Editing a nanobody against the molybdopterin synthase sulfur carrier subunit

The target is the molybdopterin synthase sulfur carrier subunit: MVEVRYFAGAADAAGTSAETLDATPDITVGELKALLSARHGARLAPVLDVAVFLVGDEMIRDDARTVGPRVDVLPPFAGG

The starting nanobody, numbered sequentially along its chain, is: QVQLQESGGGLVQPGGSLRLSCAASGSDISIAYVGWYRQAPGKQREPVAISFSEDLLDYAEPVKGRFTISRDNAQNKVYLQMNSLKPEDTAVYYCWLLDEYTEILSWGQGTQVTVSS

Backbone model:
Amino acid sequence: MVEVRYFAGAADAAGTSAETLDATPDITVGELKALLSARHGARLAPVLDVAVFLVGDEMIRDDARTVGPRVDVLPPFAGG
Amino acid sequence: QVQLQESGGGLVQPGGSLRLSCAASGSDISIAYVGWYRQAPGKQREPVAISFSEDLLDYAEPVKGRFTISRDNAQNKVYLQMNSLKPEDTAVYYCWLLDEYTEILSWGQGTQVTVSS
Repeated sequence: MVEVRYFAGAADAAGTSAETLDATPDITVGELKALLSARHGARLAPVLDVAVFLVGDEMIRDDARTVGPRVDVLPPFAGG
Repeated sequence: QVQLQESGGGLVQPGGSLRLSCAASGSDISIAYVGWYRQAPGKQREPVAISFSEDLLDYAEPVKGRFTISRDNAQNKVYLQMNSLKPEDTAVYYCWLLDEYTEILSWGQGTQVTVSS
């Protein structure tokens, strides 16, 4: 099981602030994005392309990294 | 090294108010994500309020309308104004900062908030 928490515009796009996926915690961030895009469609998919992903205490940019049991989906940094 | 120091916790009766403060050093909060998480006994740490910018704020559903996060960029401090407190708000409250450039997430030591009659 993987718990996903959404913040700000990601929550609006997903239609919820949190959900639990029936997936093992050893899937990658890329696989997670694919599952979430399939589940929520065009509202969420483009948000995931630019989102900041936190796994535990780490910001994850590499889609090949594993997600673990909890993932936070944050809005992108404004400009840097 | 980023350091976060919380203050302002304490014992308060239901319906009361508290203002938490977090002094940050080693990072400029004006360009960071900052916020507050809490952890009640026997529960997982959960987000309470996060400021992604001056104008982009996110609150957990149980605290909407009662809690307000704010920043003082000149003093490099983050605040959490907590009104209409309930026993369910009893927890250790942690300041939280995500530095955009280092990509390092930092936590404070926590401040206890206890809401009880």

All structures and binding changes here are computed, not measured.

Trial 1 applies W96Y and E100T to the binder's CDR3, and predicted binding goes down sharply. W96 grazes target L54 and L74, and E100 rests against target F77. The variant has no reliable placement on the target, so neither edit can be singled out. The starting design remains the incumbent, the best so far.

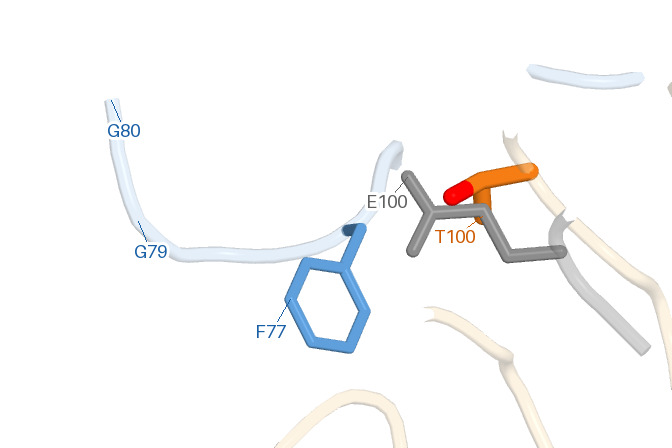
E100T is shown near target F77, G79 and G80, with the old side chain gray, the new one orange and target residues blue. Throughout, dashed lines are the polar contacts of just the one model drawn; the text goes by what most predictions agree on, which may be fewer bonds.

In trial 2, the Y33V, L98M and L105Y changes badly hurt predicted binding. Binder Y33, in CDR1, lies against target L74 and F77 and hydrogen bonds to the backbone of P75, P76 and F77. In CDR3, L98 meets target L54, M59 and F77, and L105 meets target D57. The variant's position is uncertain, but valine probably covers less of this largely nonpolar patch than a ring does.

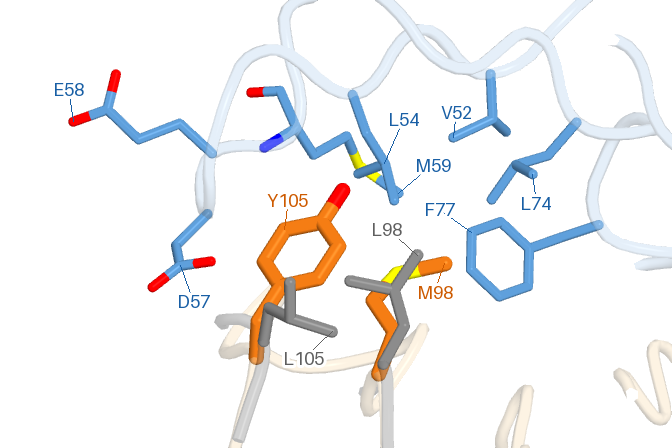
L105Y and L98M are overlaid on the earlier pose, near target L54, D57, M59 and F77.

In trial 3, modelled binding by the L98Y, Y101D and E103R variant trails the incumbent's by far. No dependable complex emerges. Binder Y101 has no lasting contact to lose, but E103 forms a salt bridge with target R61, which an arginine would be expected to repel. Tyrosine may also crowd the space around L98.

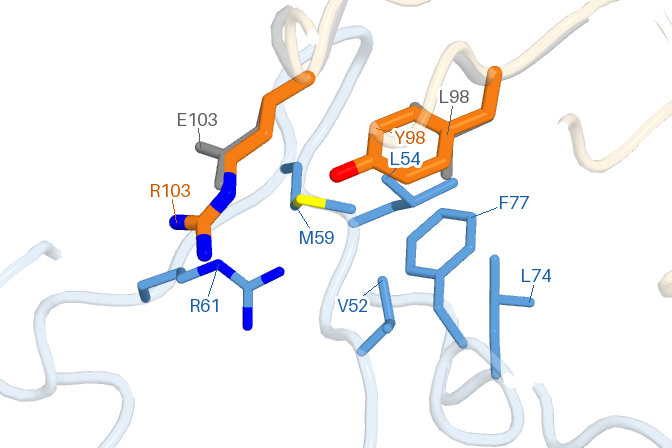
L98Y and E103R are overlaid on the earlier pose, near target L54, M59, R61 and F77.

In trial 4, predicted binding strength for the Y33I and E103I variant seems far lower than for the incumbent. Its placement is unresolved. Isoleucine offers neither a flat ring for target L74 and F77 nor a charge for target R61, and either loss could matter.

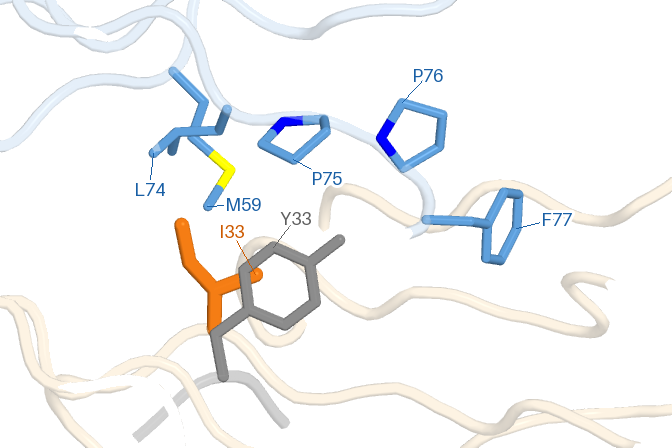
Y33I is shown near target L74, P75, P76 and F77.

For trial 5, consider Y33G with E103M, which greatly worsens computed binding. Glycine removes the side chain facing target F77, while methionine could still touch target M59 but cannot pair with R61. Without a trustworthy structure, these remain inferences.

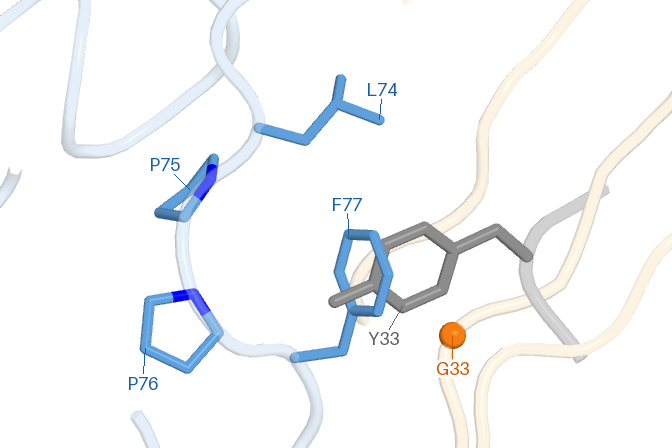
Y33G is shown with target L74, P75, P76 and F77.

With E100S and I104T in place in trial 6, the binder is predicted to bind better. S100 keeps the contact that glutamate makes with target F77, and position 104 has no persistent contact before or after. The contacts do not explain the gain. Both edits carry forward into the new incumbent.

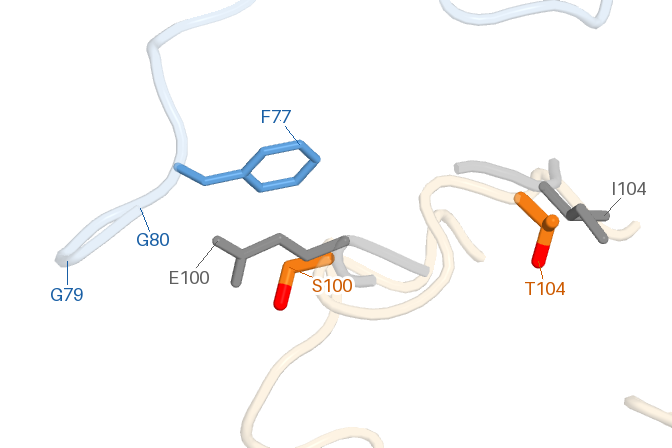
E100S and I104T are shown with target F77, G79 and G80.

Trial 7 applies Y33V, I50Y and E103D, and expected binding falls steeply. The variant finds no convincing position. Besides the loss of the ring at 33, tyrosine adds bulk where CDR2 residue I50 meets target F7. Aspartate keeps the charge at 103 but has less reach toward target R61.

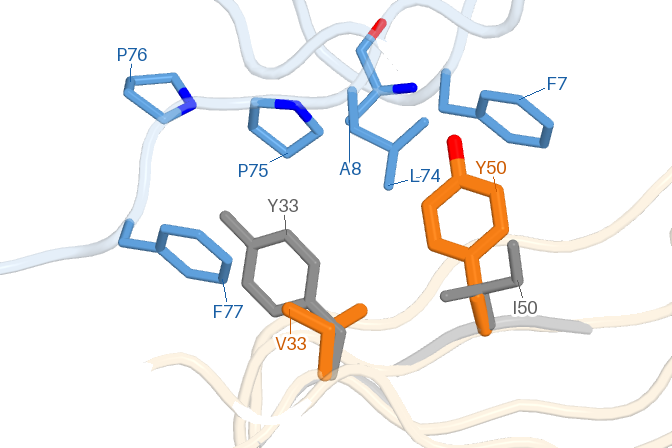
Y33V and I50Y are overlaid on the earlier pose, near target F7, L74 and F77.

In trial 8, the L56E, S100T and L105Y changes severely hurt modelled binding, leaving the complex ill defined. Binder L56, in CDR2, sits against target A8 and P75, nonpolar neighbours that may suit a charge poorly. Threonine adds a branch beside target F77, and tyrosine enlarges a side chain lying against target L54 and D57.

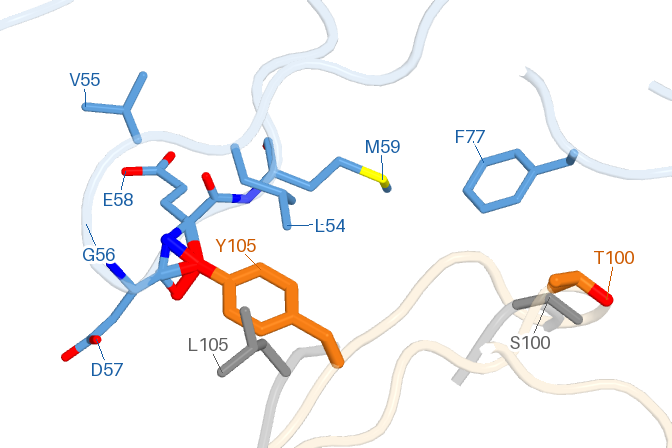
L105Y and S100T are shown near target L54, D57 and F77.

In trial 9, predicted binding by the D58E and L98W variant falls far behind the incumbent's. Binder D58, in CDR2, touches target F7 and hydrogen bonds to the backbone of A8, a geometry that a longer acid could upset. Tryptophan may be too large for L98's place beside target F77. No reliable structure is available to check either idea.

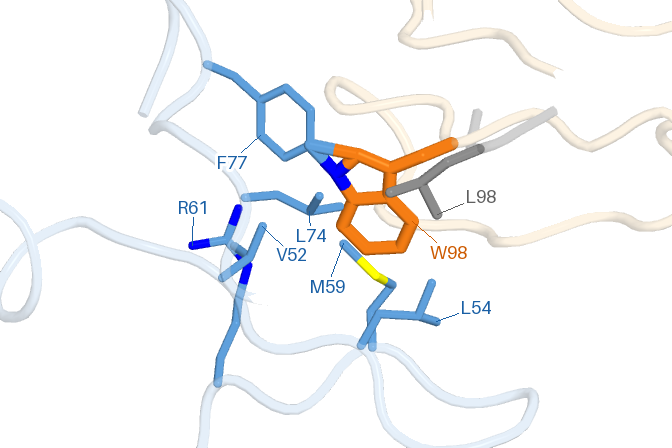
L98W is shown near target L54, M59 and F77.

In trial 10, computed binding strength for the W96F and L98V variant seems lower than for the incumbent. F96 loses tryptophan's contact with target L74, while V98 keeps target F77 and adds M59. Elsewhere, binder Y37 gains a hydrogen bond to target D72, and binder L105 shifts from target D57 to E58 and M59. Binder L56 leaves target P75, and binder E103 stops resting on target M59. The smaller side chains may let the interface settle less favorably.

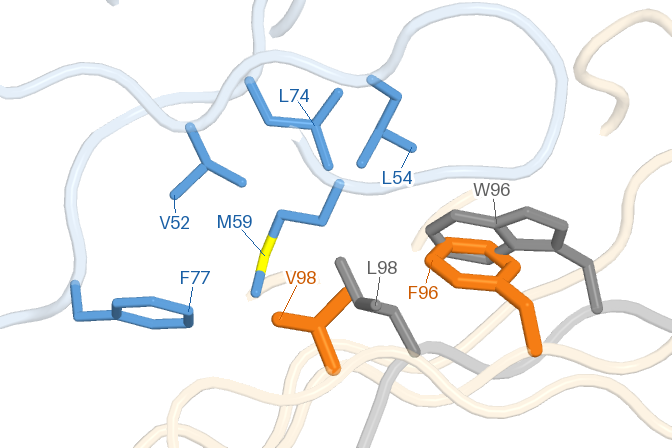
L98V and W96F are shown near target L54, M59, L74 and F77.

For trial 11, consider D58V with S100R, which strongly worsens predicted binding. Valine has no side-chain oxygen to bond with the backbone of target A8, and arginine puts a long, charged group beside target F77. Either could explain why the variant cannot be placed with confidence.

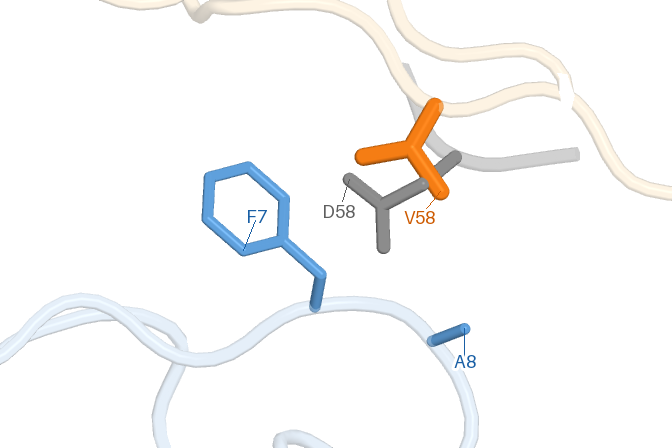
D58V is shown beside target F7 and A8.

With Y33I and I50V in place in trial 12, the binder is predicted to bind far worse. Its position is again unclear. Both side chains remain hydrophobic but shrink, which plausibly loosens their fit against target F77 and F7, respectively.

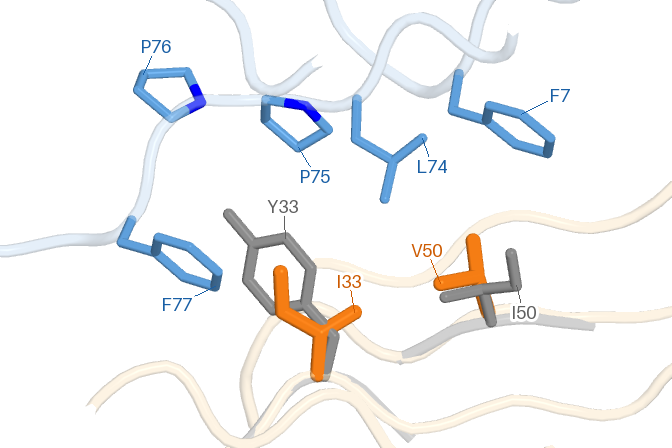
Y33I and I50V are overlaid on the earlier pose, near target F7, L74 and F77.

Trial 13 applies E54V, Y101V and L105S, and predicted binding goes up. Binder positions 54, in CDR2, and 101 make no lasting contact in either form. Where L105 leans on target L54 and D57, S105 hydrogen bonds to D57 and also pairs with it backbone to backbone. Binder E103 gains a backbone-to-backbone hydrogen bond with target M59, while framework W107 no longer rests against target D57. A small polar residue may let CDR3 approach this loop more closely, though serine is not tested alone. All three edits join the incumbent.

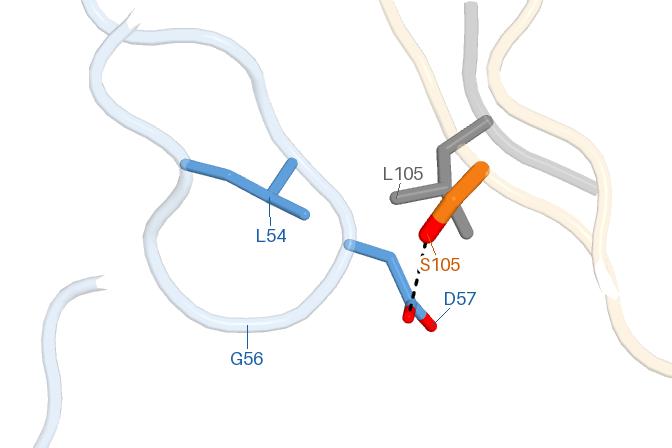
L105S is shown near target L54, G56 and D57.

In trial 14, the I31F and A32Y changes in CDR1 hurt modelled binding. Position 31 only brushes target F77 before and after, and Y32 loses alanine's faint contact with it. The added rings bring no new contact, and such small differences do little to explain the decline.

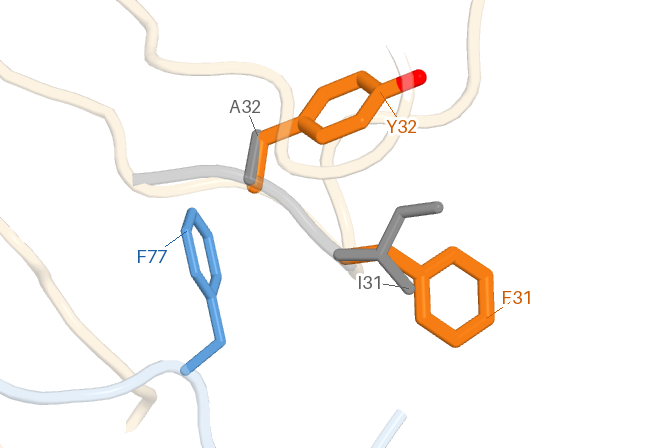
I31F and A32Y are shown with target F77.

In trial 15, predicted binding by the A32E and Y33F variant surpasses the incumbent's. E32 merely grazes target F77, as alanine does. F33 gives up tyrosine's hydrogen bonds to the target backbone, stays against L74 and F77, and rests on P76 in place of P75. Binder L98 also regains target L54. This suggests that the ring matters more than its hydroxyl, although A32E may share the credit. Both edits enter the incumbent.

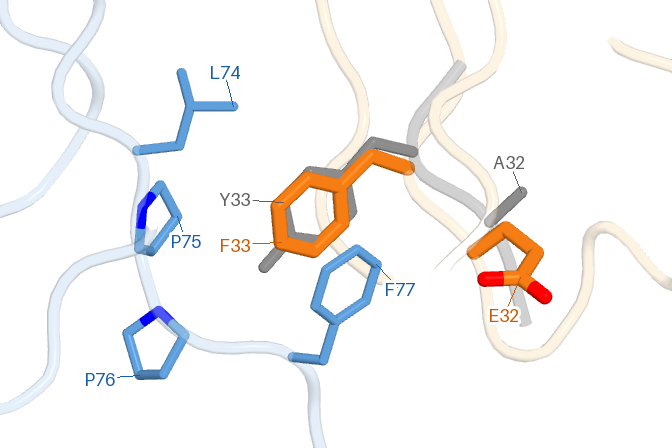
Y33F and A32E are shown near target L74, P75, P76 and F77.

In trial 16, expected binding strength for the F33R and T104F variant seems much lower than for the incumbent. The complex is unresolved. Arginine would bring a charge among nonpolar target L74, P76 and F77, while phenylalanine adds bulk where binder T104 only skims target D57.

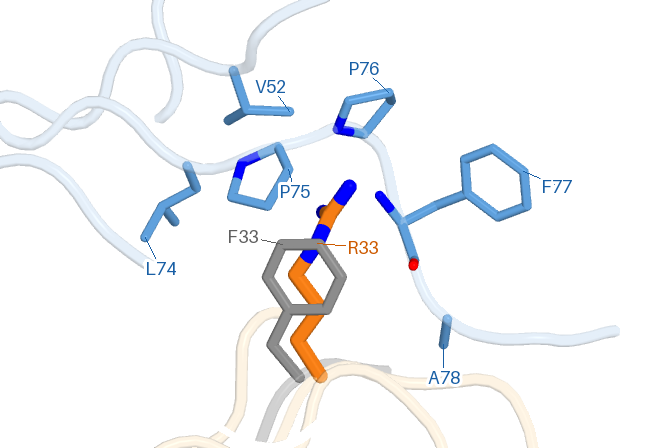
F33R is shown near target L74, P76 and F77.

For trial 17, consider F33W with D58A, which greatly worsens computed binding and yields no credible complex. Tryptophan is aromatic but may be too large for the space by target L74, P76 and F77. Alanine removes the acid that bonds to the backbone of target A8, so ring size cannot be judged separately.

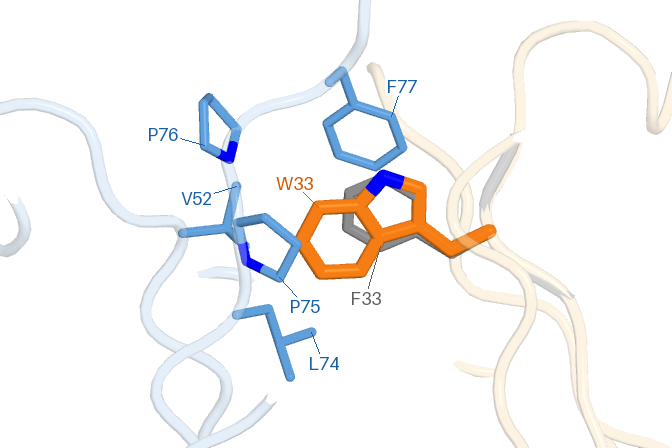
F33W is overlaid on the earlier pose, near target L74, P76 and F77.

The best design is the trial 15 variant, carrying A32E, Y33F, E54V, E100S, Y101V, I104T and L105S. It is predicted to bind far better than the start, with a confidently modelled interface.

Its sequence is: QVQLQESGGGLVQPGGSLRLSCAASGSDISIEFVGWYRQAPGKQREPVAISFSVDLLDYAEPVKGRFTISRDNAQNKVYLQMNSLKPEDTAVYYCWLLDSVTETSSWGQGTQVTVSS

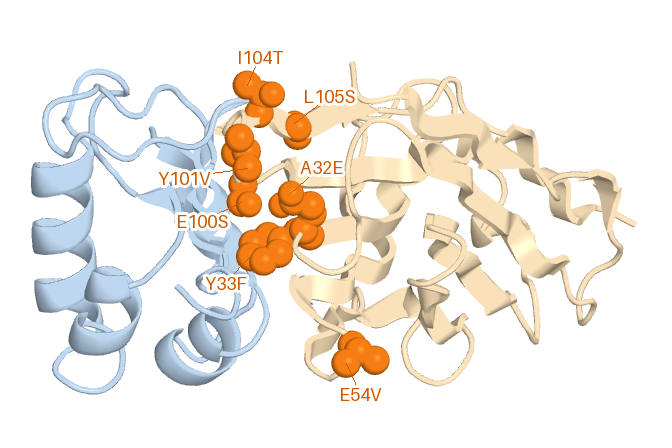
The final complex shows the target in pale blue, the binder in pale orange and the side chains that differ from the start as orange spheres.

Against this target, the predictions favor hydrophobic cover for F7, L54 and the L74 to F77 stretch. The binder supplies it with phenylalanine at 33, leucine at 98, and P47, I50, F52 and L56 around target F7, A8 and P75. Keeping tryptophan at 96 and a small serine at 100 is also favored.

Around this patch, the predictions favor well-placed polar partners on the binder: aspartate at 58 for the target's A8 backbone, glutamate at 103 for target R61, and serine at 105 for target D57. Residues 103 and 105 also pair with the target's backbone. Framework Q44 and W107 hydrogen bond to target R70 and D57, though neither is varied.

The predictions disfavor variants that replace the single aromatic ring at 33, change 50, 58, 98 or 103, put a charge at 56, or place threonine or arginine at 100 or tyrosine at 105. Every edit is tested in combination, so these preferences are inferred from recurring patterns and contacts.